Engineer: What stands out in this site is a histidine, part of the His-Glu-x-x-His motif typical of zinc metallopeptidases. Here are the two chains, each numbered from its first residue.

Target, a YgjP-like metallopeptidase domain-containing protein from candidate division MSBL1, possibly one domain of it: MKKTELLGEDIEYTVRRSSKATIPRVDVSMDGVRAVIPEGSDKDPEGLLQEKAIQVIKSKKKFDRYREEIPKRKFQEGEFFPYLGEEHNVAVSSEHSDRKVEGEKLILPADEVKDTSIKRELEKLYREKAREIIEEILERYEDLRIEYKRIKLKNQKTRWASCSSRQNLNFNWRIAMAPKDIIEYVVVHELVHLEESNHSKRFWTKVSSILPDYKERAKWLKDHSPKLVFSEEDYTSSSW

Starting binder, a minibinder of 79 residues: MVEQIEADLDLDDAVLAGVVRDDEDGDSRSVYVFEDGDDYIVVVQDHDEDDGSTKRVYRVSEEDLADFLFDLLYPRIQR

Engineer: Where does that histidine sit, and what surrounds it?

Analyst: It is the target's His189, on a helix, and the binder's Ile77 rests against it. Around it, the target offers a greasy patch with Phe63 and Tyr66, an exposed strand with Val26 and Val28, and many positive charges, including Lys62, Lys152, Lys154 and Arg166. The binder brings one helix, several strands and many acids. Everything we discuss, structures and outcomes alike, is computed by a structural model and not measured: likely, but unverified.

Engineer: Start with leucine in place of Phe70. Phe70 sits on the binder's helix and packs against the target's Lys62, Phe63 and Tyr66. Is this mutant predicted to bind better or worse than the parent, which for now is the starting design?

Analyst: Neither; predicted binding is about equal, and the parent stays. Leu70 still covers the target's Phe63 and Tyr66 but leaves Lys62, while the binder's Leu73 picks up Phe63. Probably leucine is greasy enough to stand in for phenylalanine here.

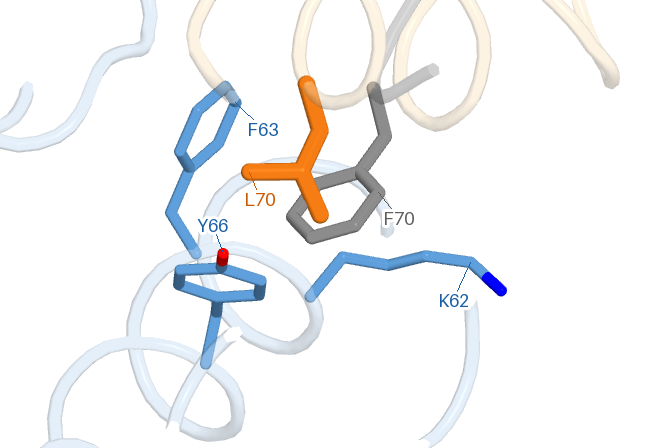
Leucine in place of Phe70, with the old side chain in gray, the new one in orange and the target's Lys62, Phe63 and Tyr66 in blue. Here and below, any dashes link polar atoms that lie close in one sampled model; the text counts only contacts that most of the models share.

Engineer: Next, four changes together: alanine in place of Val15, methionine in place of Leu16, glycine in place of Asp27 and methionine in place of Ala66. On the binder's strands, Val15 grazes the target's Lys52, Leu16 packs on Val26, and Asp27 forms a salt bridge with Lys154 and a hydrogen bond to Gln156. On the helix, Ala66 touches Lys58. Does the mutant retain, exceed or fall short of the parent's predicted binding?

Analyst: It retains it, so the parent is unchanged. The modelled binder shifts on the target. Gly27 loses its contacts, Met16 moves to the target's Arg25 and Trp240, and Met66 reaches Val26, Val28, Gln55 and Ser59. The new greasy contacts may offset the lost salt bridge, but the four changes can't be separated.

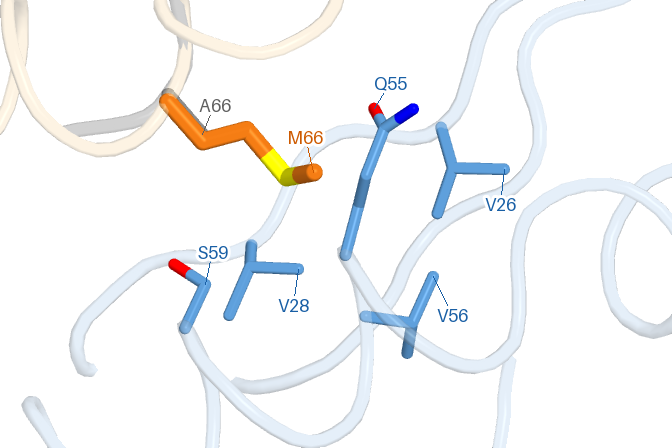
Methionine in place of Ala66, with the old binder laid onto the new pose and the target's Val26, Val28, Gln55, Val56 and Ser59 drawn.

Engineer: Another set of four: leucine in place of Ala14, lysine in place of Leu16, leucine in place of Glu24 and tryptophan in place of Leu65. Ala14, in a loop, grazes the target's Ile23. Leu16 packs on Val26. Glu24, also in a loop, pairs with Arg127 but sits near the like-charged Glu123. Leu65, on the helix, packs on Gln55. Is this mutant expected to keep, gain or lose binding?

Analyst: It is likely to keep it, and the parent stays. The model gives no trustworthy placement for this mutant, so its new contacts can't be described, and nothing here explains the result.

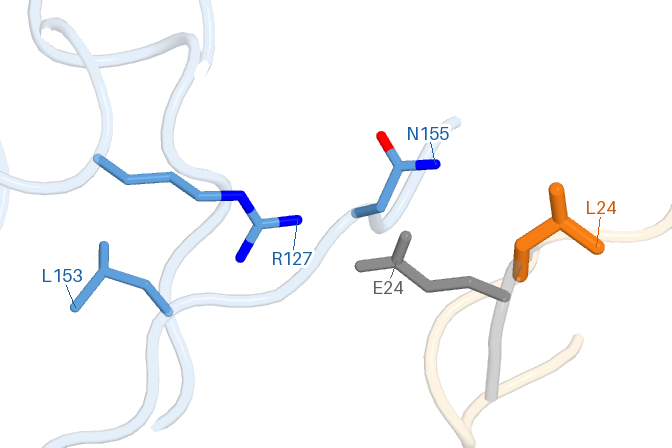
Leucine in place of Glu24, with the target's Arg127, Leu153 and Asn155 drawn.

Engineer: Now tyrosine in place of Asp50. This loop aspartate forms a salt bridge with the target's Lys152, hydrogen-bonds to Ser164 and Asn168, and packs on Ser164 and Arg166. Does the mutant bind the target more tightly than the parent?

Analyst: No, less tightly, by prediction, so the parent stays. The mutant's pose is too uncertain to read contacts from. A plausible reason is charge: tyrosine is neutral and can't replace the salt bridge to the target's Lys152.

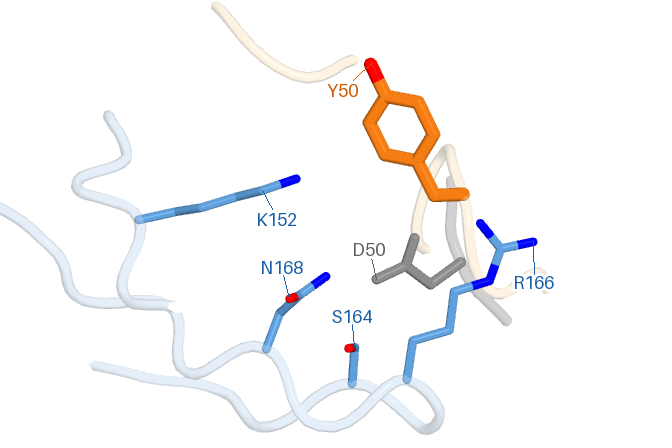
Tyrosine in place of Asp50, with the target's Lys152, Ser164, Arg166 and Asn168 drawn.

Engineer: Back on the helix, tyrosine in place of Leu69. The leucine makes no lasting contact with the target. Better or worse than the parent?

Analyst: Better, and by a large predicted margin; this mutant becomes the parent. Tyr69's side chain hydrogen-bonds to the backbone of the target's Val28 and packs on Val28, Ser59 and Phe63. Nearby, the binder's Leu16 reaches Val28, and Ala17 pairs backbone to backbone with Val26 and Val28. Some contacts go, including Asp27's hydrogen bond to Gln156. Tyrosine probably suits this spot because it is both aromatic and able to hydrogen-bond.

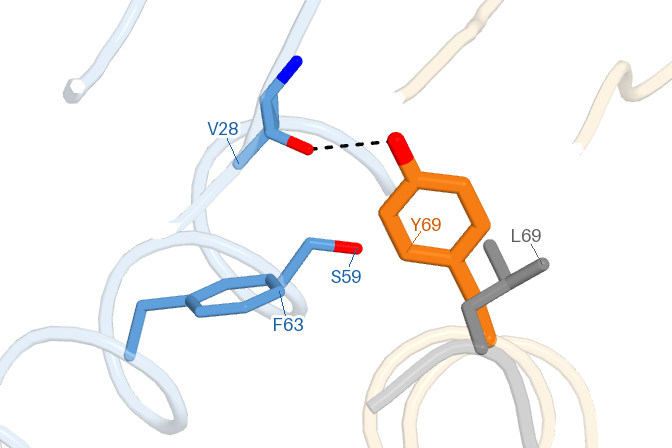
Tyrosine in place of Leu69, with the target's Val28, Ser59 and Phe63 drawn.

Engineer: With Tyr69 in the parent, try proline in place of Glu24. In this parent, the loop glutamate only grazes the target's Asn155. Does the mutant retain, exceed or fall short of the parent's predicted binding?

Analyst: It retains it, and the parent is unchanged. Pro24 makes no lasting contact, but the backbone of the binder's Asp23 now hydrogen-bonds to Asn155, and that of Pro75 to Trp160. The glutamate seems to have had little to lose.

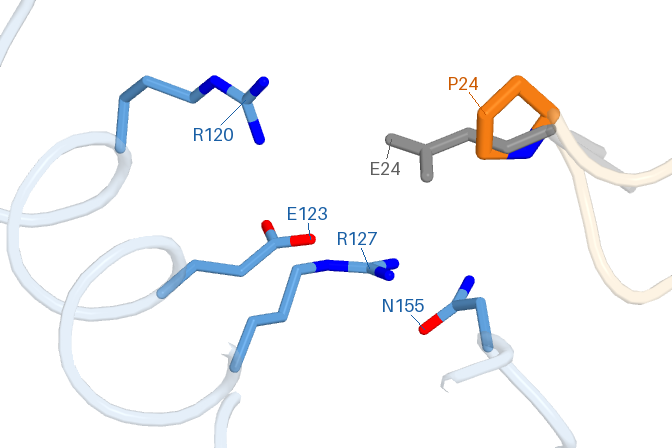
Proline in place of Glu24, with the target's Arg120, Glu123, Arg127 and Asn155 drawn.

Engineer: Four changes again: alanine in place of Glu49, tryptophan in place of Tyr69, glutamate in place of Arg76 and histidine in place of Gln78. Glu49 grazes the target's Lys154. Tyr69 has the Val28, Ser59 and Phe63 contacts you describe. Arg76 skims Thr158, Arg159 and Trp160, and Gln78 has no steady partner. Is the mutant expected to keep, gain or lose binding?

Analyst: It is likely to lose binding, and heavily; the parent stays. Trp69 keeps the hydrogen bond to Val28's backbone and the packing on Phe63, but no longer packs on Val28 or Ser59. Glu76 and His78 make only glancing contacts, and Ala17 loses its pairing with the target strand. With four changes at once, the blame can't be assigned.

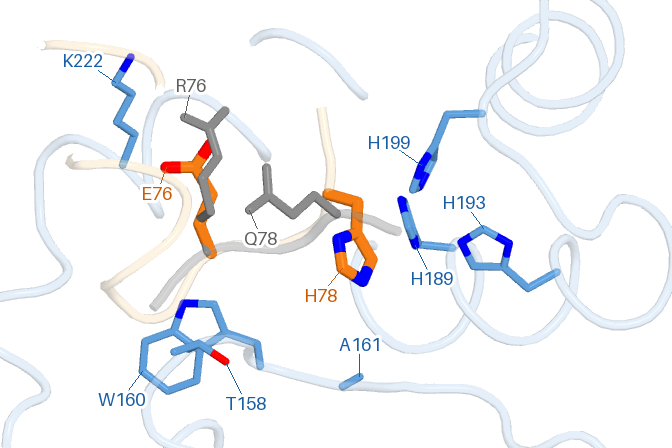
Glutamate in place of Arg76 and histidine in place of Gln78, with the target's Thr158, Trp160, Ala161, His189, His193, His199 and Lys222 drawn.

Engineer: A single change now, glutamine in place of Asp12. This loop residue lightly touches the target's Lys20, Thr22 and Ile23. Does the mutant bind more tightly than the parent?

Analyst: No, just as tightly, by prediction, and the parent stays. Gln12 packs on the target's Thr22. The aspartate's contacts are slight here, so its charge probably matters little.

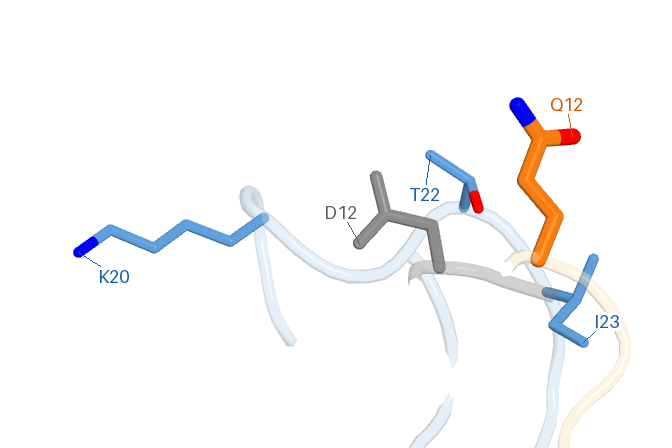
Glutamine in place of Asp12, with the target's Lys20, Thr22 and Ile23 drawn.

Engineer: Then tryptophan in place of Asp67. On the helix, this aspartate packs on the target's Lys62 and forms a salt bridge with it. Better or worse?

Analyst: Worse, according to the model, so the parent stays. Trp67 still lies against Lys62, but the salt bridge is gone. Losing the opposite charge is the likely reason, though Asp23 of the binder also drops a hydrogen bond to the target's Ser238.

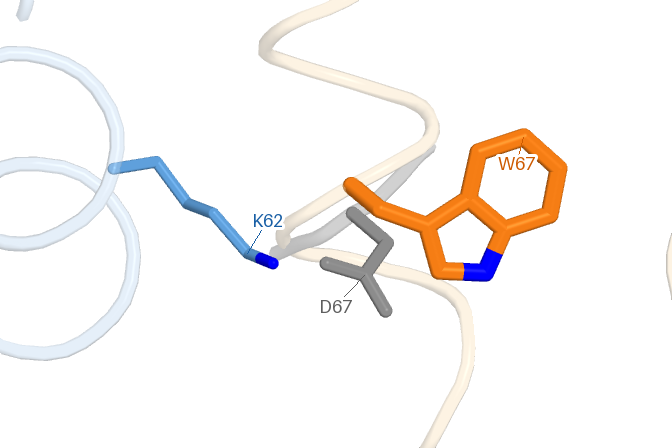
Tryptophan in place of Asp67, with the target's Lys62 drawn.

Engineer: Return to Phe70, this time with alanine in its place. In the current parent, the phenylalanine still packs on the target's Lys62, Phe63 and Tyr66. Does the mutant retain, exceed or fall short of the parent's predicted binding?

Analyst: It retains it, and the parent is unchanged. Ala70 touches Lys62 and Phe63 but not Tyr66, while the binder's Tyr74 gains packing on Phe63. That neighbor may make up for the smaller side chain.

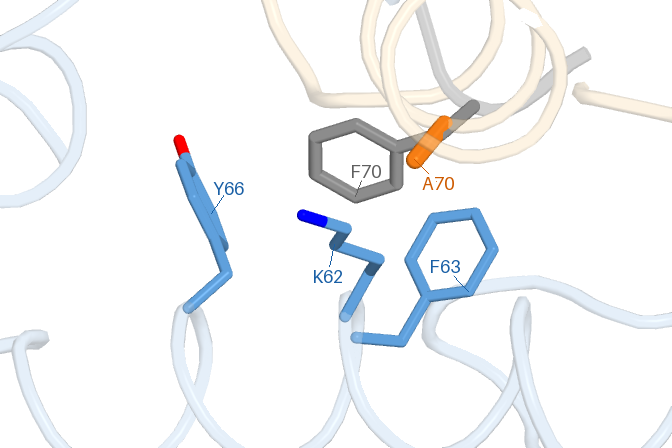
Alanine in place of Phe70, with the target's Lys62, Phe63 and Tyr66 drawn.

Engineer: On a strand, asparagine in place of Val20, which packs on the target's Thr158. Is it expected to keep, gain or lose binding?

Analyst: It is likely to lose binding, and the parent stays. Asn20 still packs on Thr158, and the binder's Asp50 even gains packing on Arg166, so the contacts don't explain the drop.

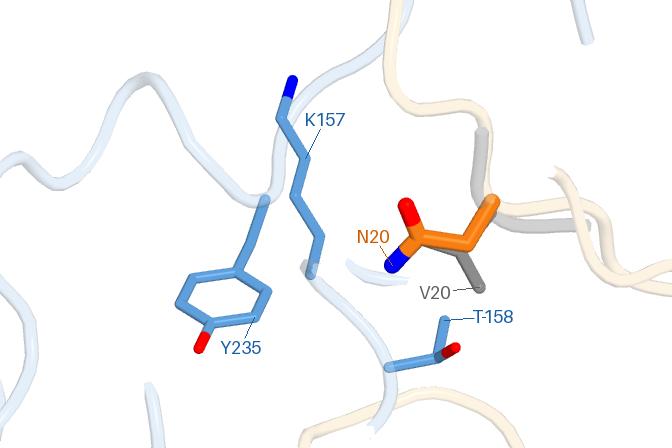
Asparagine in place of Val20, with the target's Lys157, Thr158 and Tyr235 drawn.

Engineer: Take methionine in place of Asp51. This loop aspartate packs on the target's Ser164 and hydrogen-bonds to Ser165, including its backbone. Does the mutant bind more tightly than the parent?

Analyst: No, just as tightly, as far as the model can tell; the parent stays. Met51 packs on Ser165 without the hydrogen bonds. Why their loss costs nothing isn't clear from the contacts.

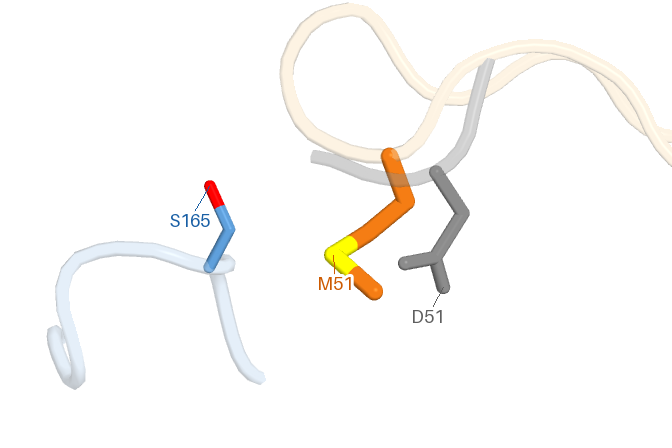
Methionine in place of Asp51, with the old binder laid onto the new pose and the target's Ser165 drawn.

Engineer: Glycine in place of Tyr40, a strand residue that barely reaches the target's Gln55. Better or worse?

Analyst: Neither; predicted binding is about equal, and the parent stays. Gly40 has no steady contact. The tyrosine sits at the margin of the interface, so there is probably little to lose.

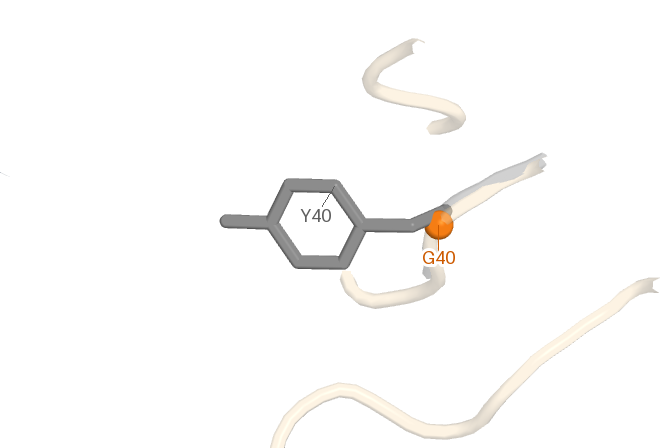
Glycine in place of Tyr40, with the old binder laid onto the new pose and no target residue close enough to be drawn.

Engineer: Isoleucine in place of Tyr74, then. The tyrosine sits in the loop after the helix and packs on the target's Tyr66. Does this mutant retain, exceed or fall short of the parent's predicted binding?

Analyst: It exceeds it by a large margin and becomes the parent. Ile74 packs on the target's Met30 as well as Tyr66. Elsewhere, Asp22 gains a hydrogen bond to Asn155, and Pro75's backbone gains one to Trp160. Ala17 loses its pairing with the target strand, yet the prediction still improves. A smaller, wholly greasy side chain probably suits this patch better.

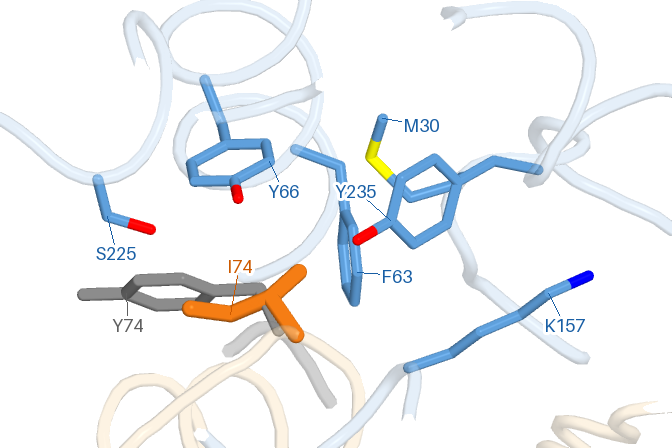
Isoleucine in place of Tyr74, with the target's Met30, Phe63, Tyr66, Lys157, Ser225 and Tyr235 drawn.

Engineer: From that parent, four changes: proline in place of Leu11, phenylalanine in place of Val15, aspartate in place of Val19 and glutamate in place of Asp23. Leu11 and Asp23 have no steady contact. Val15 pairs through its backbone with the target's Val26, and Val19 packs on Trp240. Is the mutant expected to keep, gain or lose binding?

Analyst: It is likely to gain binding, by a plain margin, and it becomes the parent. Phe15 keeps the backbone pairing and adds packing on the target's Lys52. Pro11 only grazes Arg25, while Asp19 and Glu23 have no steady contact. Ala17 pairs again with Val26 and Val28. Phe15's larger surface may help, but the changes come as a set, so none earns the credit alone.

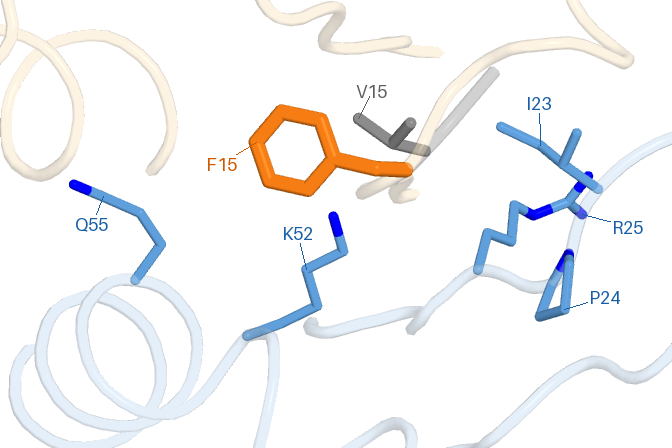
Phenylalanine in place of Val15, with the target's Ile23, Pro24, Arg25, Lys52 and Gln55 drawn.

Engineer: Another four: tryptophan in place of Arg21, methionine in place of Asp50, methionine in place of Glu62 and histidine in place of Tyr69. Arg21's backbone hydrogen-bonds to the target's Lys157. Asp50 now has salt bridges to Lys152 and Arg166, besides its contacts with Ser164 and Asn168. Glu62 grazes Gln55 and Lys58, and Tyr69 holds Val28, Ser59 and Phe63. Does the mutant bind more tightly than the parent?

Analyst: No, far less tightly, by prediction, so the parent stays. Met50 merely grazes Asn168. His69 packs on Val28 and Phe63 and hydrogen-bonds to Ser59, but loses the bond to Val28's backbone. Positions 21 and 62 keep much the same contacts. Losing the acid at 50 is a likely contributor, though the set doesn't isolate it.

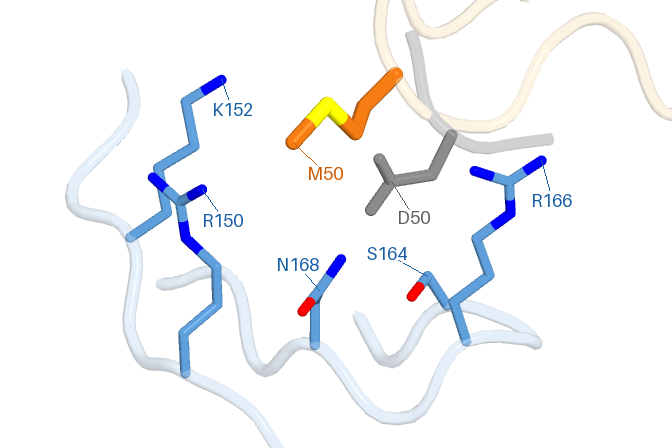
Methionine in place of Asp50, with the target's Arg150, Lys152, Ser164, Arg166 and Asn168 drawn.

Engineer: Phe70 once more, now with asparagine in its place. The old contacts are the same: the target's Lys62, Phe63 and Tyr66. Better or worse?

Analyst: Neither; the model puts binding about equal, and the parent stays. Asn70 hydrogen-bonds to Ser59, including its backbone, and packs on Ser59, Lys62 and Phe63. Those polar contacts may offset the lost packing on Tyr66.

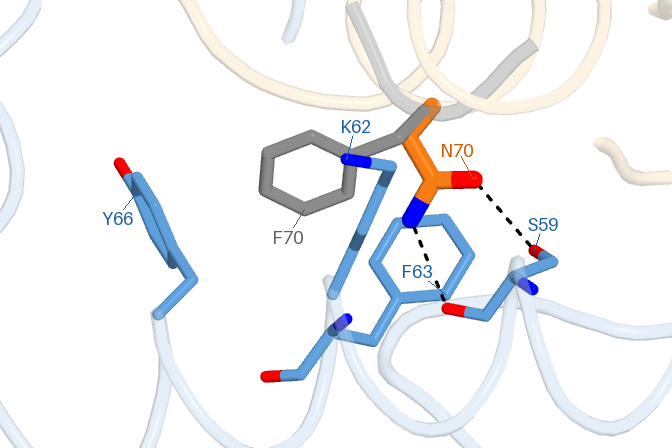
Asparagine in place of Phe70, with the target's Ser59, Lys62, Phe63 and Tyr66 drawn.

Engineer: And serine in place of Tyr69, which hydrogen-bonds to the backbone of the target's Val28 and packs on Val28, Ser59 and Phe63. Does the mutant retain, exceed or fall short of the parent's predicted binding?

Analyst: It falls short, and the parent stays. Ser69 has no steady contact with the target, and the binder's Leu16 moves from Val28 to Val26. Serine is probably too small to replace the aromatic ring.

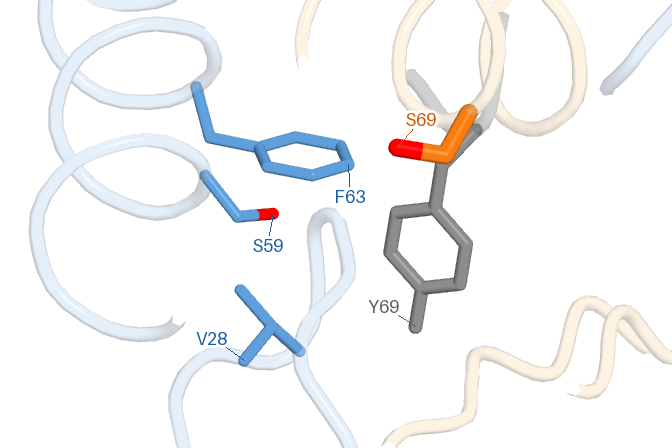
Serine in place of Tyr69, with the target's Val28, Ser59 and Phe63 drawn.

Engineer: So which design stands at the end?

Analyst: The mutant with Pro11, Phe15, Asp19 and Glu23, built on Tyr69 and Ile74. It is predicted to bind far better than the starting design, with a confidently modelled interface.

Final binder: MVEQIEADLDPDDAFLAGDVRDEEDGDSRSVYVFEDGDDYIVVVQDHDEDDGSTKRVYRVSEEDLADFYFDLLIPRIQR

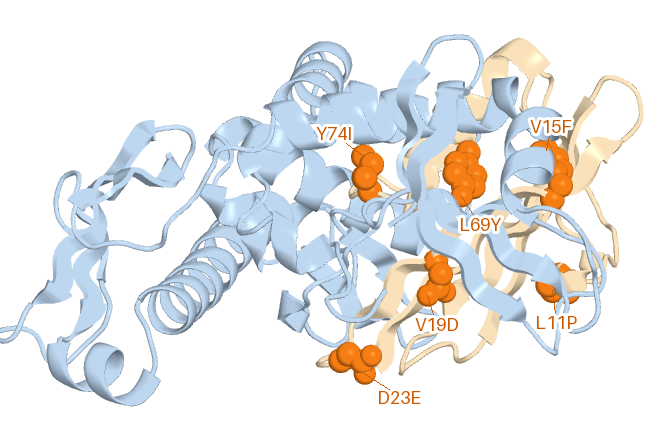
The whole final complex, with the target in pale blue, the binder in pale orange, and the side chains that differ from the start, at positions 11, 15, 19, 23, 69 and 74, as orange spheres.

Engineer: What does this target want from a binder?

Analyst: The predictions favor a helix that sets an aromatic, hydrogen-bonding side chain at 69 against the target's Val28, Ser59 and Phe63. Tyrosine is the best seen there. Leucine and serine both do worse in single changes, while tryptophan and histidine appear only in sets that fail badly. At 74, beside Met30 and Tyr66, isoleucine is favored over tyrosine.

Engineer: And the charges?

Analyst: Keep acids facing the target's lysines and arginines where they pair closely: Asp50 with Lys152 and Arg166, Asp67 with Lys62. Replacing either alone weakens predicted binding. Not every acid matters as much, since single changes at 12, 24 and 51 cost nothing visible. Val20 is also worth keeping, though the reason is unclear.

Engineer: Where is there freedom?

Analyst: At 70, where leucine, alanine and asparagine all match phenylalanine, and at 40. Phenylalanine at 15 is promising but untested alone. Avoid bulky neutral residues at 50 and 67, and small ones at 69. Be wary, too, of judging by one contact: Ala17's pairing with the target strand disappears in one improved mutant and returns in the next.